Minibinder design against the type II restriction enzyme HphI

The target was the type II restriction enzyme HphI from Neisseriaceae, possibly a single domain of it.

Target sequence: MRLLVASHIKPWCKSNNEERLDGHNGFMFAPHIDALFDNGYISFDDEGKILISPQLGEKDRNAFNIDIDIKLTELPEKTKYYLKYHRDYIYIHN

Starting binder sequence: GPDVRVTVEPVDDVDVPPGLVRFKPGPDDHTVILEFAFDGVNYRATVHAEDPDDYERVDVAVRQ

This is the structural model for those sequences.
Amino acid sequence: MRLLVASHIKPWCKSNNEERLDGHNGFMFAPHIDALFDNGYISFDDEGKILISPQLGEKDRNAFNIDIDIKLTELPEKTKYYLKYHRDYIYIHN
Amino acid sequence: GPDVRVTVEPVDDVDVPPGLVRFKPGPDDHTVILEFAFDGVNYRATVHAEDPDDYERVDVAVRQ
Repeated sequence: MRLLVASHIKPWCKSNNEERLDGHNGFMFAPHIDALFDNGYISFDDEGKILISPQLGEKDRNAFNIDIDIKLTELPEKTKYYLKYHRDYIYIHN
Repeated sequence: GPDVRVTVEPVDDVDVPPGLVRFKPGPDDHTVILEFAFDGVNYRATVHAEDPDDYERVDVAVRQ
């Protein structure tokens, strides 16, 4: 048995009712990856390559077992729209 | 929470890229459908919740 989490790219509290149920406003991740994403320690670029925040140090990356080879493919344009919001407002750049 | 019920089954009528999920309306106002891929298999989960805020984060268990 494996646990997965379906959660929102643009956070629920920042989304209107239409965005909350938009079929493209979500990812399906393992729980530890979802926690890092929701807290801004990781995000993804438009090509689906993982972005890792400078605030997530090497010891923490190892403790969370982050696979730096994680890459999302076939991102729909609407998903990229929500993902841009995540990079601009949630992801920790510095 | 205890008010969220999830059933999941493998399906072969959709193709969802790994890591992505598709939310769809379910058969009634308290049901949402999730479609996703895991380990090379596509799944459809039916999520029932009385409170729509419980769709914010949905835990799904998949058997290998």

All structures and effects on binding described here were computed, not measured, and may be mistaken.

Trial 1. Y55F+A61P was predicted to boost binding and became the baseline. In the binder's helix, F55 lay against target W12 as tyrosine had. In the binder's last strand, P61 kept alanine's contact with target M1 and added L3, while binder V62 gained target L4. Proline may have stiffened this strand, although the trial did not separate the two substitutions.

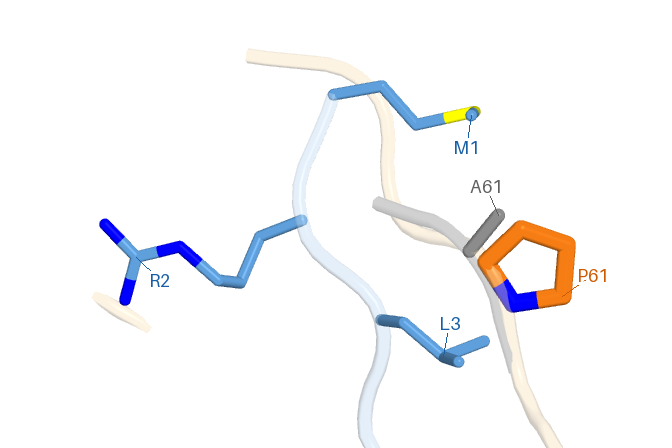
A61P beside target M1, R2 and L3, with the old side chain in gray, the new one in orange and target residues in blue. Here and below, any dashes link polar atoms that lie close in one sampled model; the discussion ignores those that don't recur across predictions.

Trial 2. D59L left predicted binding about the same, and the baseline stood. Aspartate and leucine at this strand position both only grazed target L3, L4 and V5, so exchanging a charge for a hydrophobic group apparently mattered little.

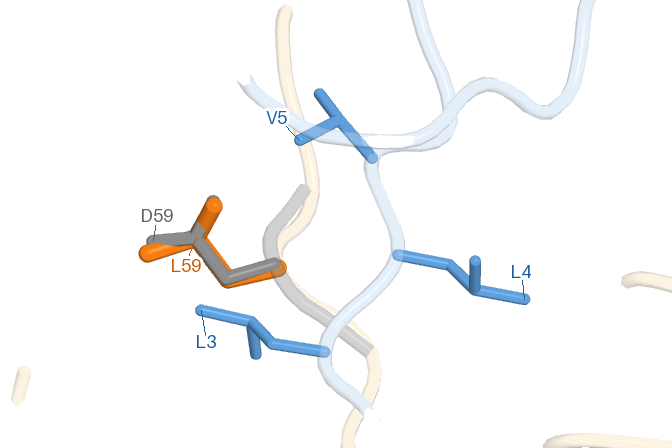
D59L with target L3, L4 and V5.

Trial 3. P18M+E56I underperformed severely in silico and was dropped. The variant could not be placed reliably on the target. Binder P18, in a loop, had been only marginally near target L72, whereas E56, in the helix, had rested against target W12 and hydrogen-bonded through its backbone to H8. A branched isoleucine may have disturbed that arrangement, but losing the loop proline could also have been responsible.

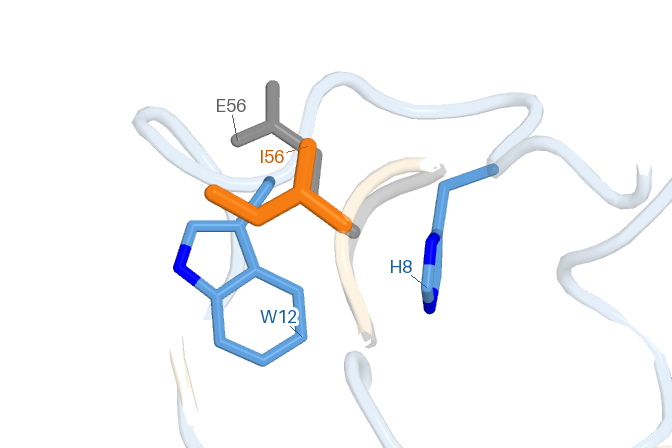
E56I with target H8 and W12.

Trial 4. With F23S, the binder was predicted to bind more weakly, so phenylalanine stayed. Its ring, on the second strand, had lain against target H8, G23, N25 and G26. Serine retained only G23 and lost the backbone hydrogen bond to it, and binder F55 came away from target W12. A small polar side chain probably left this site underfilled.

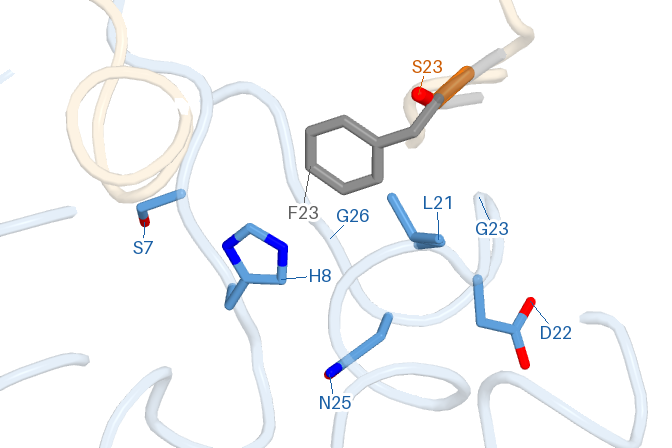
F23S among target S7, H8, L21, D22, G23, N25 and G26.

Trial 5. R22V+L34F performed on a par with the baseline in silico and was not adopted. On the binder's second strand, valine gave up arginine's contact with target H24. On the third, phenylalanine reached target A6, which leucine had only brushed. Either both substitutions were nearly neutral or their effects canceled.

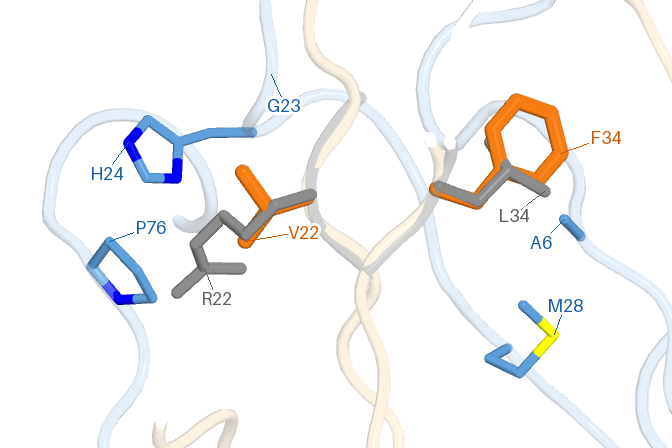
R22V+L34F with target A6, G23, H24, M28 and P76.

Trial 6. L20K was predicted to diminish binding sharply and was discarded. Leucine in this binder loop had sat against target F27, while lysine made only glancing contacts nearby. Binder F23 also lost its backbone hydrogen bond to target G23. The aromatic surface of F27 likely needed a hydrophobic partner, and a flexible, charged side chain was a poor replacement.

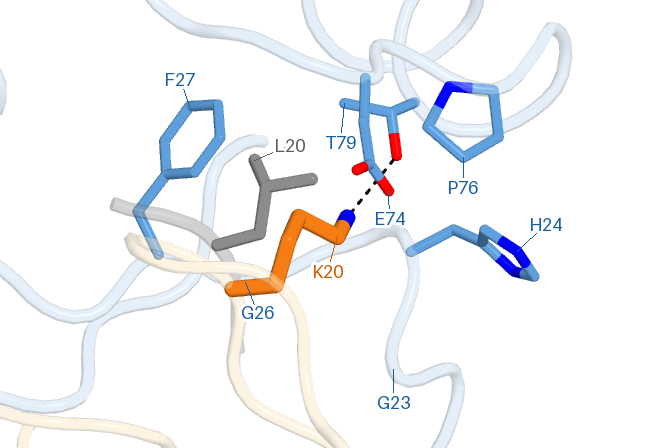
L20K with target G23, H24, G26, F27, E74, P76 and T79.

Trial 7. E56D+D59I outperformed the baseline in silico and replaced it. Binder D56 kept glutamate's contacts and added hydrogen bonds to the target backbone at H8 and W12, despite lying near the like charge of target D38. Binder I59 settled against target L3, although binder F23 lost its hold on target G23. The shorter acid may have fitted the backbone geometry better, but isoleucine could equally have contributed.

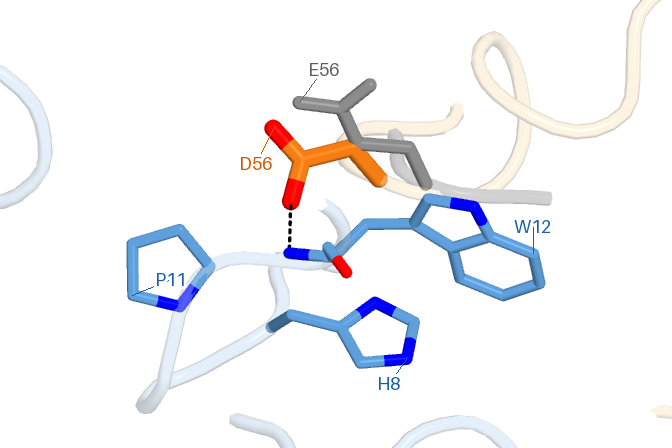
E56D with target H8, P11 and W12.

Trial 8. F36D+D53T was predicted to bind far more weakly and was rejected, with no dependable model of the complex. F36, on the binder's third strand, had covered target L4 and M28, while D53 in the helix had been at the fringe of target W12. Placing a carboxylate against a hydrophobic patch was the likelier cause, though neither substitution was tested alone.

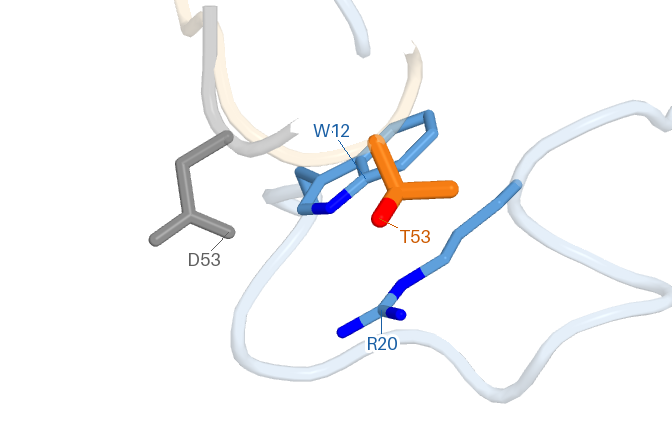
D53T near target W12 and R20, with the variant laid onto the earlier design's pose.

Trial 9. The reversion P61A underperformed in silico, and proline was retained. Both residues touched target M1, so local contacts did not explain the difference. Farther away, binder V21 lost target A6, and binder F23 and V32 lost target L21. This single substitution supported a role for the proline from trial 1, perhaps in setting the strand's shape.

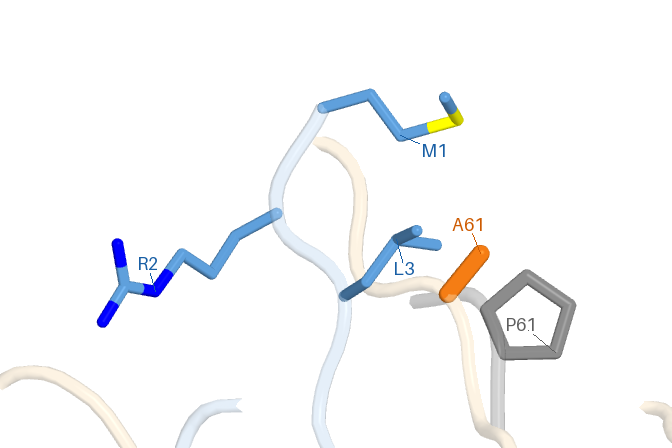
P61A beside target M1, R2 and L3.

Trial 10. A large loss of binding was predicted for R22S+V60E, which was set aside without a trustworthy bound structure. Binder R22 had scarcely reached target G23, but V60, in the last strand, had paired with the backbone of target L4 and leaned on M28. Since position 22 had accepted valine in trial 5, suspicion fell mainly on the charge introduced at 60.

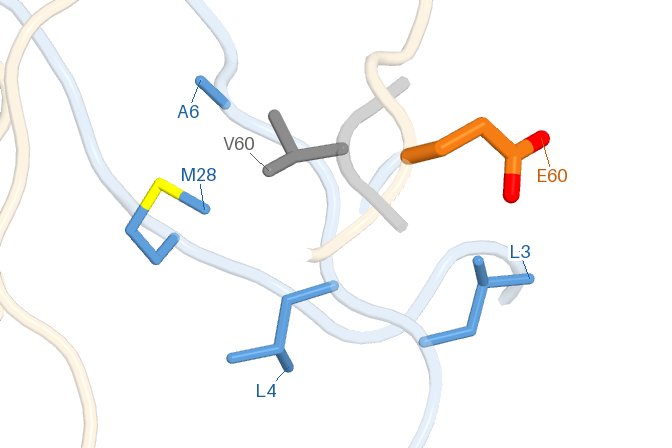
V60E with target L3, L4, A6 and M28.

Trial 11. F23L+V60I fell far below the baseline in silico and was not kept. Binder I60 preserved valine's contacts with target L4 and M28. Binder L23, however, held only target L21, losing H8, N25 and G26. Together with F23S, this suggested that the site needed a broad ring and that hydrophobicity alone was insufficient, although crowding by isoleucine was not excluded.

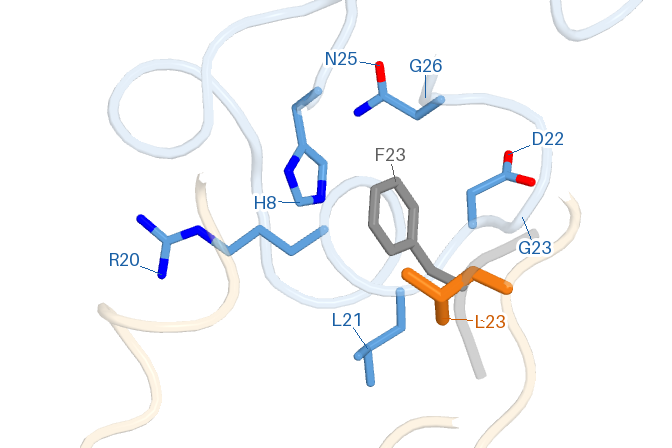
F23L among target H8, R20, L21, D22, G23, N25 and G26.

Trial 12. F36N+I59K was predicted to diminish binding greatly, and the baseline was unchanged. The variant's position on the target was uncertain. The pair replaced the binder's hydrophobic contacts with target L4 and M28 (from F36) and L3 (from I59) with polar groups. Position 59 had tolerated aspartate and leucine, which pointed toward the loss of F36, though lysine may have carried its own cost.

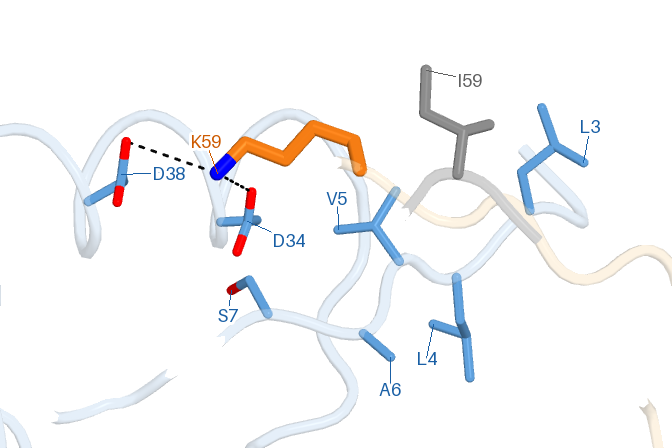
I59K with target L3, L4, V5, A6, S7, D34 and D38.

Trial 13. V62S underperformed by a wide margin in silico and was abandoned. At the end of the binder's last strand, serine kept the backbone pairing with target R2 and added a side-chain hydrogen bond to that backbone, but lost valine's contact with target L4. Binder R57 also lost its salt bridge to target D38. The new hydrogen bond apparently could not make up for valine's hydrophobic cover and its preference for strands.

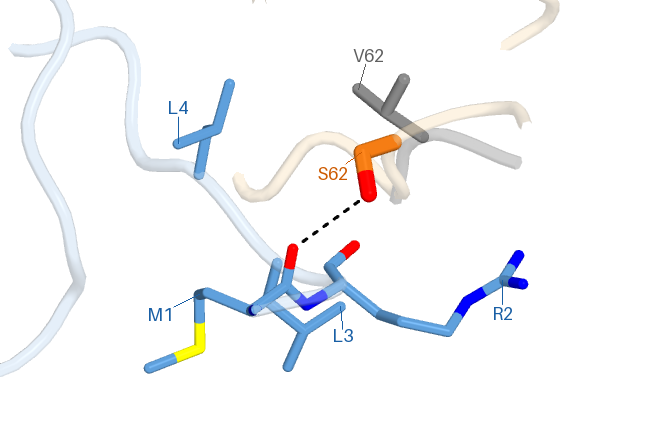
V62S with target M1, R2, L3 and L4.

Trial 14. D53E made no appreciable difference to predicted binding, so aspartate remained. Both acids in this helix position stayed at the margin of target W12. The neighboring binder P52 gained a contact with W12, without evident benefit.

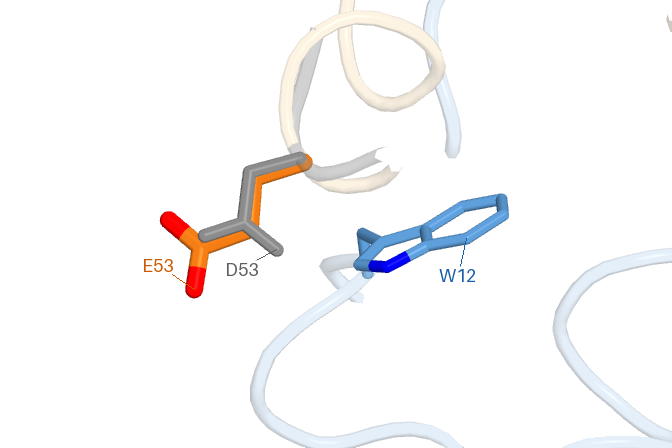
D53E near target W12.

Trial 15. V21A was predicted to bind more tightly and became the baseline. In the binder's loop, alanine kept valine's contacts with target A6, G26, F27 and M28 and added a backbone hydrogen bond to G26. Binder F23 regained its backbone bond to target G23 and shifted from L21 and N25 toward A6 and S7, while binder F36 lost target L4. The smaller side chain probably let the two backbones draw closer.

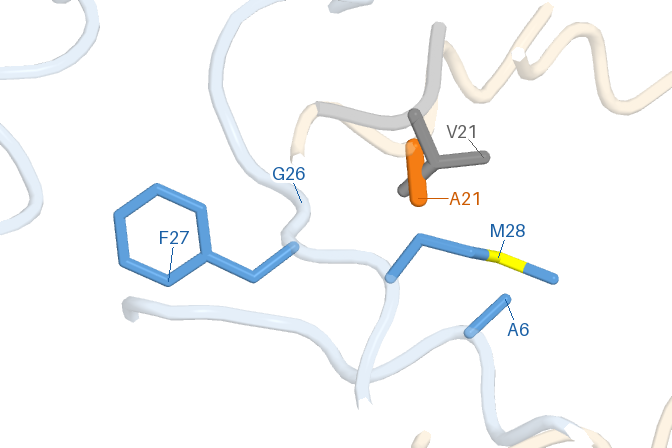
V21A with target A6, G26, F27 and M28.

Trial 16. L34W+P52F was predicted to diminish binding substantially and was turned down. Both residues gained contacts: binder W34 spread from target A6 to G26 and M28, and F52 in the helix met target W12 and L21. However, the binder's loop lost the G19 backbone bond to target M28, along with the contacts of L20 with target P76 and A21 with target A6. The added bulk may have pried the loop away, though losing the proline could also have mattered.

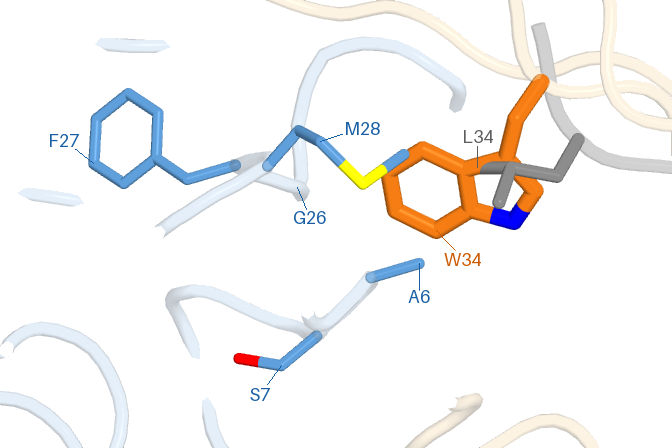
L34W with target A6, S7, G26, F27 and M28.

Trial 17. F38E matched the baseline in silico and was not carried forward. On the binder's third strand, phenylalanine had lain against target R2 and L4. Glutamate still touched L4 and formed a salt bridge with R2, as did binder D39. With an arginine within reach, charge pairing seemed to compensate for the missing ring.

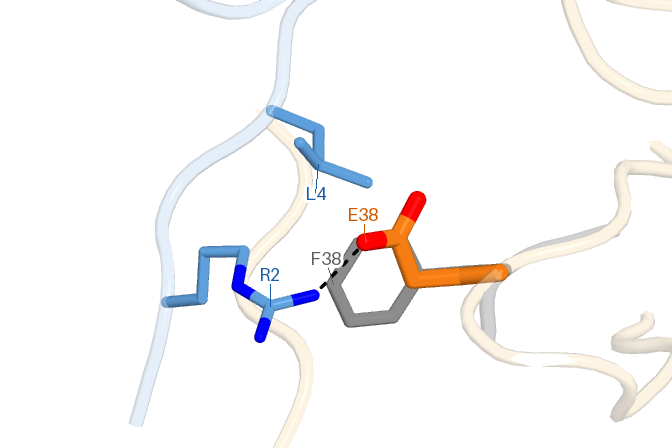
F38E with target R2 and L4.

Trial 18. Weaker binding was predicted for D56S+V60A, and both were rejected. Binder S56 still touched target W12 but lost aspartate's hydrogen bonds to H8 and W12. Binder A60 kept the backbone pairing with target L4 but no longer reached M28. Either loss could have accounted for the decline, and removing the like charge near target D38 did not offset it.

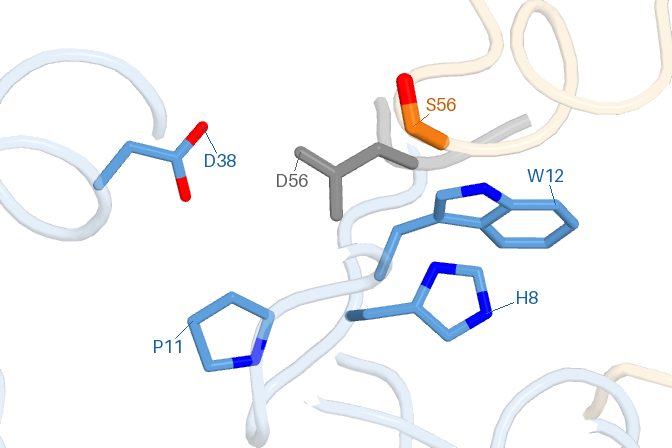
D56S with target H8, P11, W12 and D38.

Trial 19. V58F was predicted to bind about as tightly as the baseline, which was retained. In the binder's last strand, phenylalanine preserved the backbone bond to target A6 and added a side-chain contact with it, while binder A21 lost its own contact with A6. The ring seemed to trade one interaction for another.

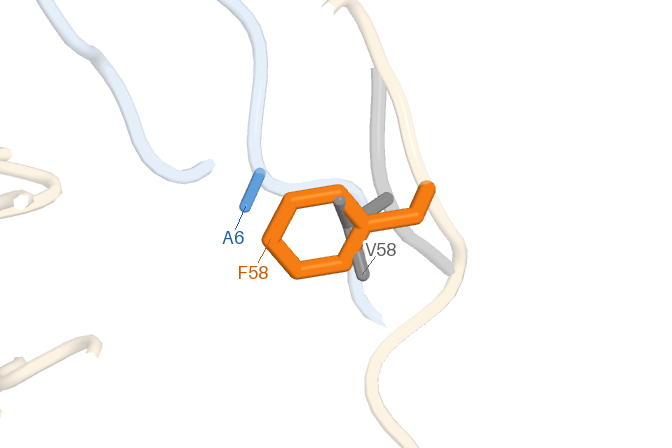
V58F with target A6.

The best design was the baseline from trial 15, carrying V21A+Y55F+E56D+D59I+A61P. It far outperformed the starting binder in silico, and its interface was modelled with confidence.

Final binder sequence: GPDVRVTVEPVDDVDVPPGLARFKPGPDDHTVILEFAFDGVNYRATVHAEDPDDFDRVIVPVRQ

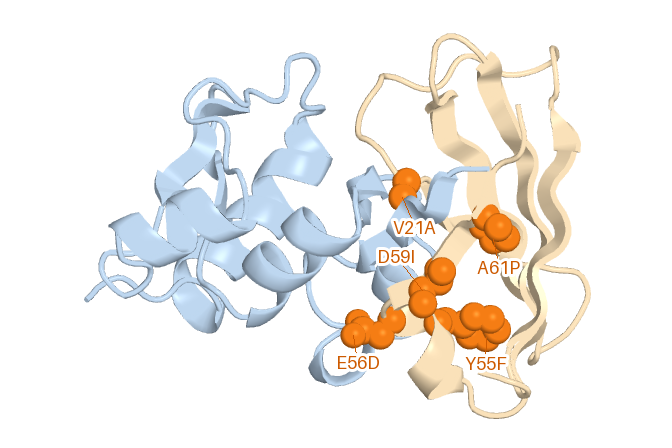
The whole final complex, with the target in pale blue, the binder in pale orange and side chains that differ from the start as orange spheres.

The predictions favored a binder that paired its backbone with two stretches of the target. Binder V58, V60 and V62 ran along target A6, L4 and R2, with proline preferred over alanine at binder position 61. Binder G19, A21 and F23 bonded to target M28, G26 and G23, where the close fit favored alanine over valine at 21.

Around these pairings, the models favored hydrophobic side chains on the binder: leucine at 20 against target F27, phenylalanine at 23 against target H8 and G26, and valine at 62, near target L4. Paired substitutions suggested the same for binder F36 and V60 beside target M28. The favored polar contacts were those of binder D56 with target H8 and W12, with F55 alongside, and the salt bridges of binder R57 to target D34 and D38, although R57 itself was never varied.

The predictions argued against charged or small polar residues at the hydrophobic positions and, less certainly, against the combined bulk of tryptophan at binder position 34 and phenylalanine at 52. Binder positions 38, 53, 58 and 59 each tolerated a substitution on its own, and added contacts alone did not reliably improve predicted binding.